# Changing a nanobody against a Granulibacter bethesdensis cytosolic protein

The starting design is a 125-residue nanobody, modelled against a strand and nearby helices of a cytosolic protein from Granulibacter bethesdensis.

Target sequence: MHPFRTRPEMSTAPTLLHIISPEDWQNALKEGCYAPPGLEREGFIHLCTPEQLSFVLRLHYPDQDGLLLLSLSADDLSALLRWEVSEPDQPPFPHLYGALRTDHVLSIRPVTPQDRV

Starting nanobody: QVQLVESGGGVVQTGDSLMLSCTVSGHTIEGRALGWFRQTPRKQREFVAAINGIRGSTIYGNSVKGRFTVSRDNAKNMVYLRMNSLKPEDTAVYFCAVNQYVPEDLSDESVYNYWGQGTQVTVSS

A model of the two together, with the target as the first chain:
């Protein structure tokens, strides 16, 4: 007899993050999707892992207040997700090759000072 | 200024149904977390139900699952709680609450920024 499975480890569906302005988020809610200008120029939206968040904030948003943090499930995005090296000496970053549907957003909160450490 | 006003409370009998409403002014409810909590004199405030205003998904406290339904009307800026199969244990002051955004744990009362004054529901034996 097979033993009854315990519930899976919480790392099976990793959380991915995206930094967004309040204005862009409001527009995304209105449209049902988020397609920033960089998506057309680069072909993808920049995401990061929780472990990469402070690096991204320090490198690309060093003195910006009022930013919001989206949480996303990698499973929900998997068909469009690619992991690509984009910074020297850093693990690959998740890139989303398409617009982000707002109904794939799990949660949203303000970026905090703790996120930057 | 954001205000939340609950209505629809009252005295009902065991087994009855009741619908609570929460009127929100000063903020739109679309895209926000919307919650219902309840308080009895002997207990800490208890989570009842919530809506993730982005996805429209709902969660319920274990004591009300299958009996209560939370819903919203974005156009009217209203949140509802339909309570079926009411029990004396459901007697409480019911509060609606709203978060400016959608935090990860919608059952945590500490994440909600705005609260109504509450409406009394009393379920008689």

Numbering runs sequentially along each chain, without an antibody scheme. Every binding verdict, like every structure here, comes from computation rather than measurement.

In the binder's CDR2 loop, Asn52 hydrogen-bonds to the backbone of target Leu106, and Ile54 rests against target Trp25, Thr102 and Val105. Binder Arg55 forms a salt bridge with target Asp76 and lies against target Asp103, hydrogen-bonding to its backbone. In CDR3, Tyr101 covers target Leu68, Ile108 and Pro110, while binder Val102 shares a backbone hydrogen bond with target Ile108.

Each candidate is made from, and compared with, the best design so far, called the parent.

## Candidate 1: G31N and N52Y

What happens to affinity when G31N and N52Y are introduced?

Prediction: Affinity falls sharply. In the parent, Gly31 in CDR1 grazes target Leu29, and binder Asn52 bonds to the target backbone. The candidate has no reliable placement. Tyrosine may be too large to replace that small amide, though either change could be responsible.

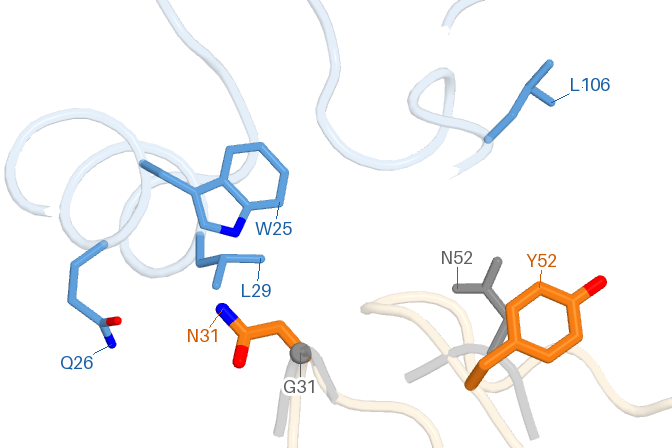
G31N and N52Y on the parent's pose near target Leu29 and Leu106, with old side chains gray, new ones orange and target residues blue. Here and below, any dashes link polar atoms that lie close in one sampled model; the text counts only contacts that most of the models share.

## Candidate 2: R55I and Y101W

Gain, loss or no change from R55I with Y101W?

Prediction: A large loss. Isoleucine cannot reproduce binder Arg55's salt bridge to target Asp76, while tryptophan enlarges the ring that covers target Leu68, Ile108 and Pro110. The resulting pose is uncertain, and this pair alone cannot separate the two effects.

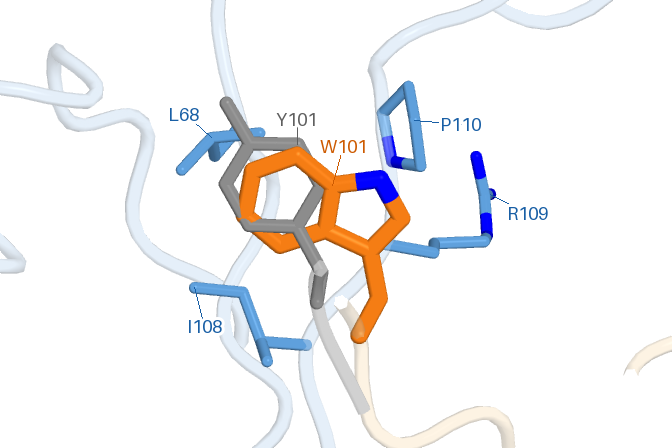
Y101W beside target Leu68, Ile108, Arg109 and Pro110.

## Candidate 3: E30G and L34I

Do E30G and L34I improve binding?

Prediction: No, binding is about the same. Neither CDR1 position holds a steady contact with the target, before or after. The pose shifts and binder Val102 settles against target Ser107, but without a clear benefit, so the parent stays.

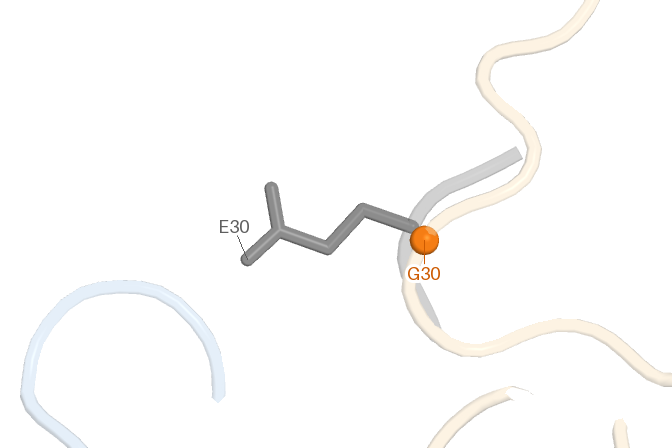
E30G, with no target residue near enough to draw.

## Candidate 4: I54W

Is I54W a gain, a loss or neutral for binding?

Prediction: A large loss. Binder Ile54 fits against target Trp25, Thr102 and Val105, and with tryptophan there the nanobody finds no convincing pose. The double ring is probably too bulky for a site that accommodates a compact, branched side chain.

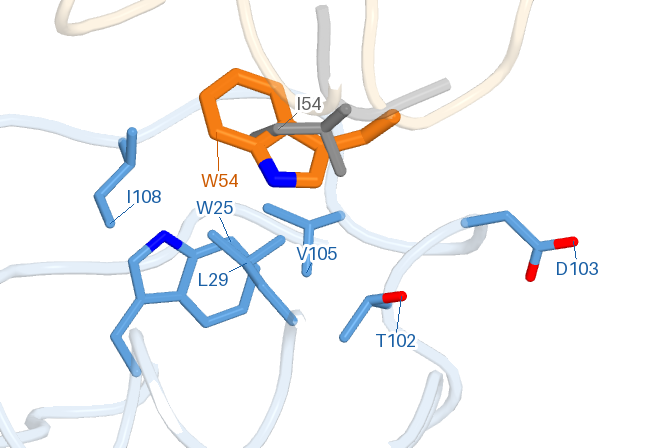
I54W near target Trp25, Thr102 and Val105.

## Candidate 5: I54Y

For binding, is I54Y an upgrade or a downgrade?

Prediction: A steep downgrade. Isoleucine's fit between the target's helical residues and loop residue Val105 again gives way to an uncertain pose. Two aromatics each fare badly alone, suggesting that shape matters here as well as hydrophobicity.

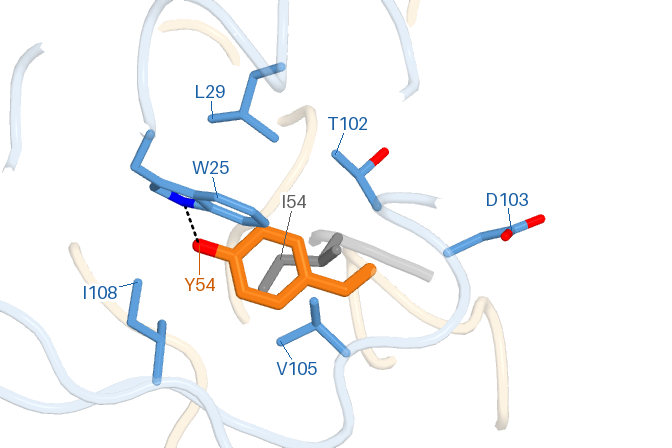
I54Y near target Trp25, Thr102 and Val105.

## Candidate 6: R55M and E104H

Is binding lost with R55M and E104H?

Prediction: Yes, it declines greatly. No dependable pose emerges. Methionine keeps much of binder Arg55's length but lacks the charge and hydrogen-bond donors that engage target Asp76 and Asp103. Glu104 in CDR3 only brushes target Ser107, so losing the arginine is the likelier, though unproven, cause.

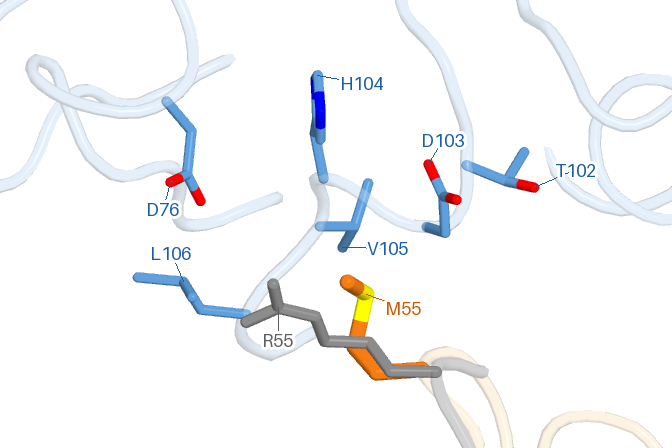
R55M on the parent's pose near target Asp76 and Asp103.

## Candidate 7: Y101I

How does affinity respond to Y101I?

Prediction: Affinity drops steeply. Binder Tyr101 spans target Leu68, Ile108 and Pro110, whereas the isoleucine candidate cannot be placed with confidence. Isoleucine is hydrophobic too, so this patch of strand residues seems to need the breadth of a ring.

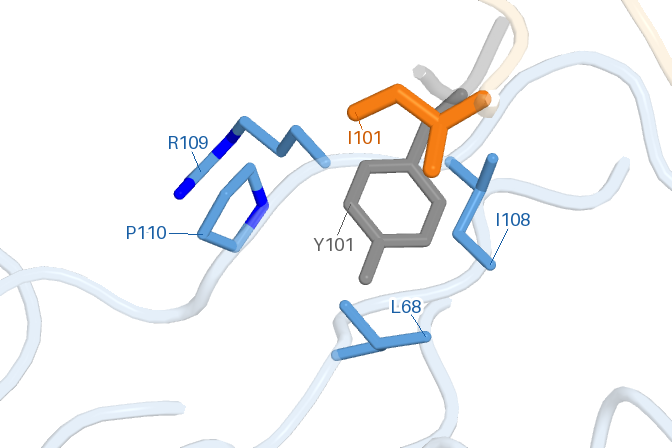
Y101I beside target Leu68, Ile108 and Pro110.

## Candidate 8: I54A and R55F

Do I54A and R55F bring a gain, a loss or no change?

Prediction: A heavy loss. Alanine removes most of the side chain that meets target Trp25, and phenylalanine offers no charge to target Asp76. Either could explain why the pose becomes uncertain.

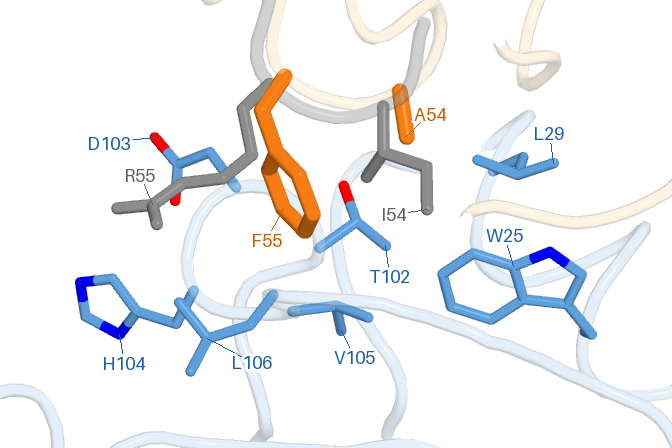
I54A and R55F on the parent's pose near target Trp25, Asp103 and Val105.

## Candidate 9: R55S and Y101A

Is R55S with Y101A an improvement in binding?

Prediction: No, a major regression. Serine gives up the salt bridge to target Asp76, and alanine gives up the ring over target Leu68, Ile108 and Pro110. Trimming both loops plausibly leaves too little grip, and no reliable pose remains.

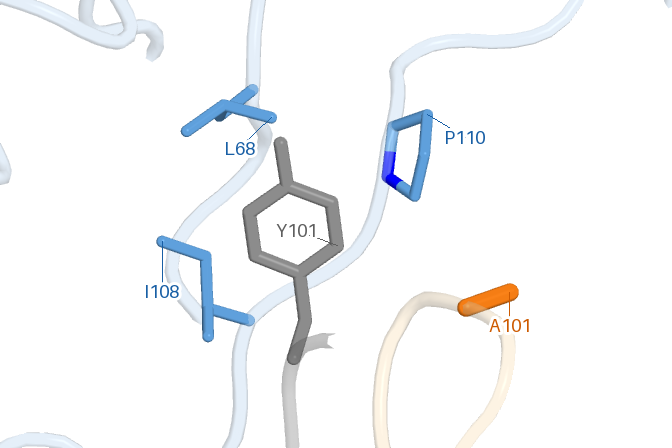
Y101A on the parent's pose beside target Leu68, Ile108 and Pro110.

## Candidate 10: Y101D and P103I

Does Y101D with P103I count as a gain, a loss or neutral?

Prediction: A large loss. Aspartate puts a charge where binder Tyr101 meets a nonpolar patch. Binder Pro103 only skims target Ser107 and Ile108, but its rigidity may help shape CDR3. The candidate has no trustworthy pose, and both changes may contribute.

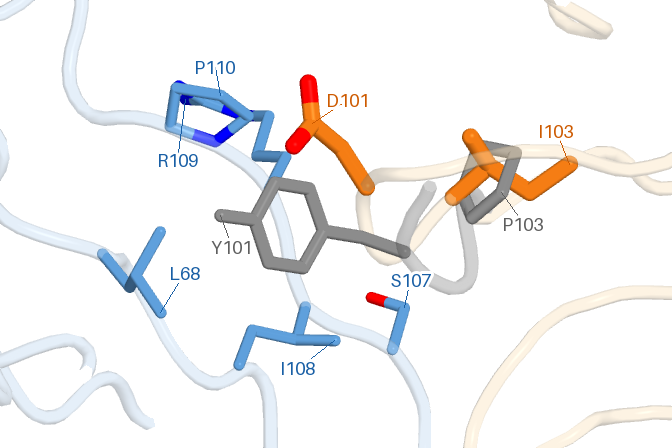
Y101D and P103I on the parent's pose near target Leu68, Ser107, Ile108 and Pro110.

## Candidate 11: G31S and V102D

Do G31S and V102D upgrade or downgrade binding?

Prediction: A severe downgrade. In the parent, Val102 pairs its backbone with target Ile108, and binder Gly31 lies by target Leu29. The candidate's placement is unresolved. A carboxylate may be costly to shield from water beside that backbone pairing, although the serine could also matter.

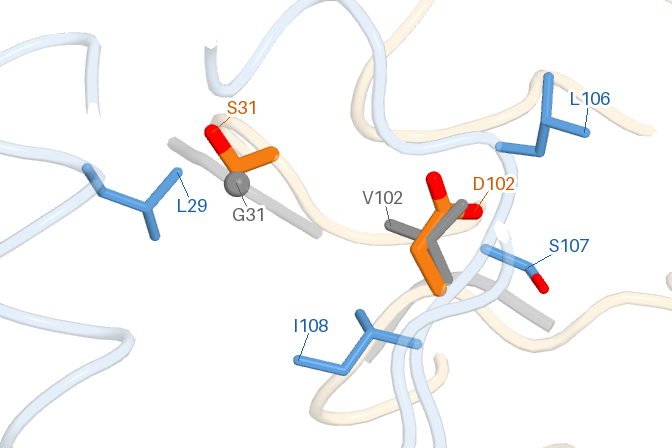
V102D and G31S near target Leu29, Ser107 and Ile108.

## Candidate 12: E104D

Is binding lost with E104D?

Prediction: No, it is roughly preserved. Binder Glu104 makes only glancing contact with target Ser107, and the shorter aspartate hydrogen-bonds to it. The bond brings no clear advantage, perhaps because water serves those groups equally well. The change is not kept.

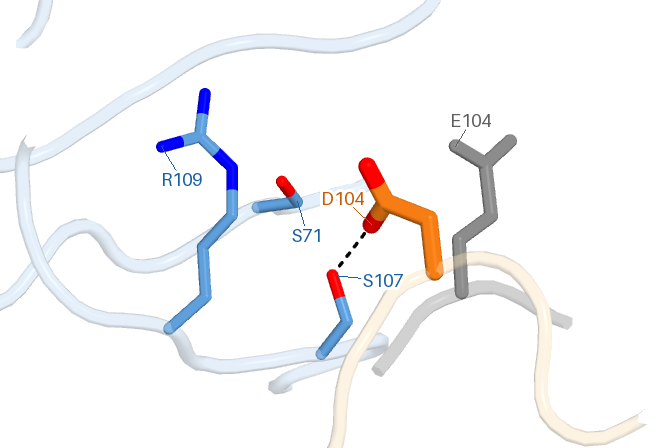
E104D near target Ser71, Ser107 and Arg109.

## Candidate 13: V102I

What does V102I do to affinity?

Prediction: Affinity falls. Binder Ile102 keeps the backbone bond and adds packing against target Ser107 and Ile108. In CDR2, however, Asn52 loses its bond to target Leu106, and binder Ile54 trades target Val105 for Leu29. The larger side chain appears to gain local contact at the expense of the other loop's fit.

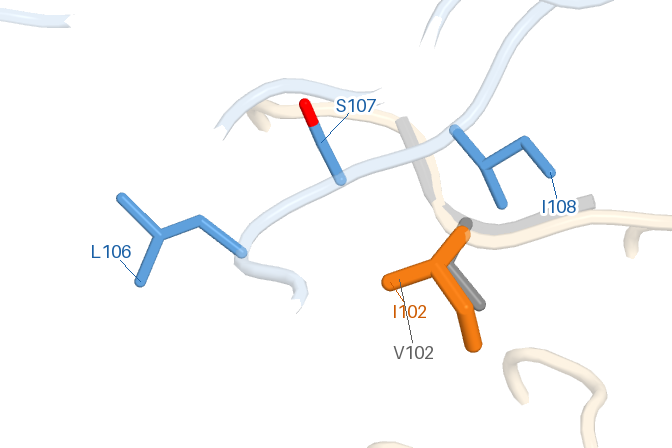
V102I beside target Leu106, Ser107 and Ile108.

## Candidate 14: G31S and R55P

Gain, loss or no change from G31S with R55P?

Prediction: A large loss. Proline removes binder Arg55's bonds to target Asp76 and Asp103 and may distort CDR2, while serine adds bulk near target Leu29. No convincing pose results, and the cause cannot be assigned to one change. The starting design remains the parent.

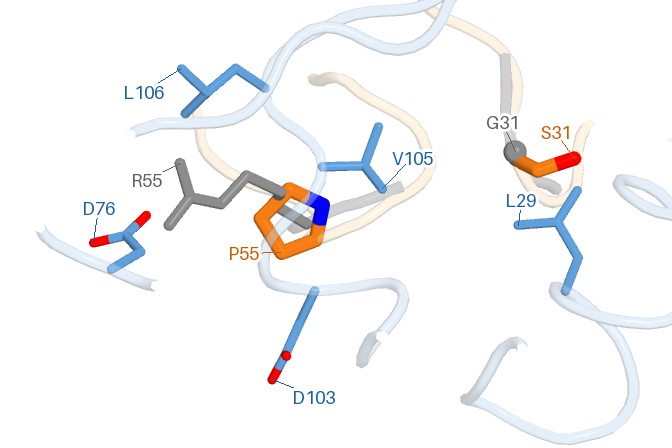
R55P and G31S on the parent's pose near target Leu29, Asp76 and Asp103.

## Candidate 15: E30K and Y101W

Do E30K and Y101W improve binding?

Prediction: Yes, an improvement. Binder Lys30 lightly touches target Leu29, where glutamate has no steady contact. Binder Trp101 covers the same target residues as tyrosine: Leu68, Ile108 and Pro110. Binder Arg55 gains packing against target Val105, as does binder Val102 against target Ser107 and Ile108.

The broader ring may seat the loops better, but the lysine could share the credit. Since tryptophan is tolerated here, R55I becomes the likelier cause of candidate 2's loss. E30K and Y101W both pass into the new parent.

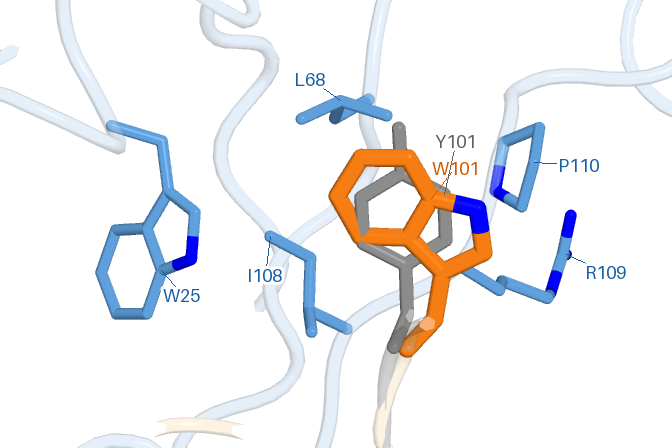
Y101W near target Trp25, Leu68, Ile108, Arg109 and Pro110.

## Candidate 16: V111T

Is V111T a gain, a loss or neutral for binding?

Prediction: A gain. At this CDR3 position, threonine swaps one of valine's methyl groups for a hydroxyl. Neither residue steadily touches the target, so the contacts do not explain the result. The change is carried forward.

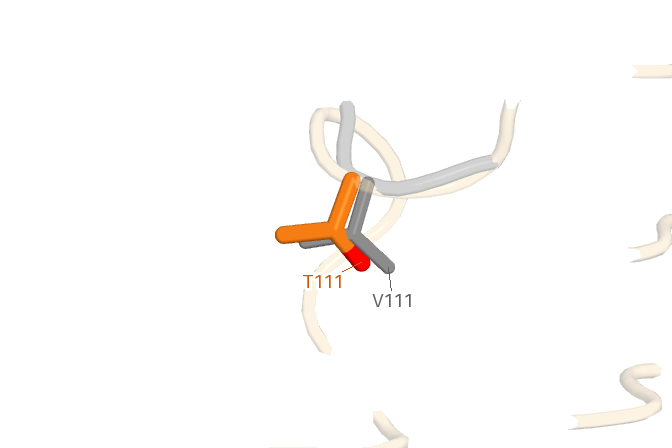
V111T, with no target residue near enough to draw.

## Candidate 17: Q100E and L106M

For binding, is Q100E with L106M an upgrade or a downgrade?

Prediction: An upgrade. The binder's CDR3 acquires a negative charge at position 100 and a more flexible side chain at 106. Neither position has a lasting target contact before or after, and binder Arg55 loses its packing against target Val105. The contacts leave the gain unexplained. Both changes are kept.

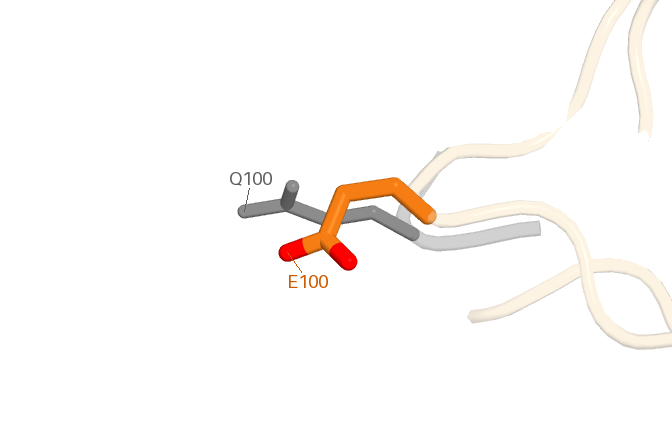
Q100E, with no target residue near enough to draw.

## The design with E30K, Q100E, Y101W, L106M and V111T

Candidate 17 is the best overall, with a confidently modelled interface and far better predicted binding than the start.

Final nanobody: QVQLVESGGGVVQTGDSLMLSCTVSGHTIKGRALGWFRQTPRKQREFVAAINGIRGSTIYGNSVKGRFTVSRDNAKNMVYLRMNSLKPEDTAVYFCAVNEWVPEDMSDESTYNYWGQGTQVTVSS

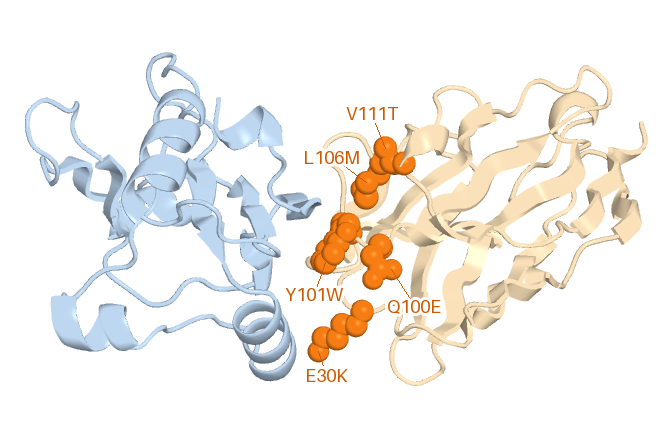
The whole final complex, with the target pale blue, the binder pale orange and side chains that differ from the start as orange spheres.

## What this target wants from a binder

The predictions favor an interface carried by binder positions 52, 54, 55, 101 and 102. In CDR2, they favor a small hydrogen-bonding asparagine at 52 for the backbone of target Leu106, and a compact hydrophobic isoleucine at 54 against target Trp25, Thr102, Val105 and Ile108. Arginine at 55 supplies a charge for target Asp76 and a hydrogen bond for the backbone of target Asp103. Every candidate lacking this arginine fares far worse, although neither it nor binder Asn52 is ever changed alone.

In CDR3, they favor a broad aromatic at 101, where the final tryptophan lies against target Leu68, Ile108, Arg109 and Pro110, and a modestly sized valine at 102, backbone-paired with target Ile108. At the edge, binder Lys30 ends up hydrogen-bonded to the backbone of target Leu29. Binder Thr111 and the Glu100 and Met106 pair help without steady contact.

The predictions argue against aromatics at binder position 54, removing the ring at 101 and enlarging 102 to isoleucine. On the weaker evidence of paired changes, they also discourage replacing binder Gly31 or Arg55, or placing aspartate at 101 or 102.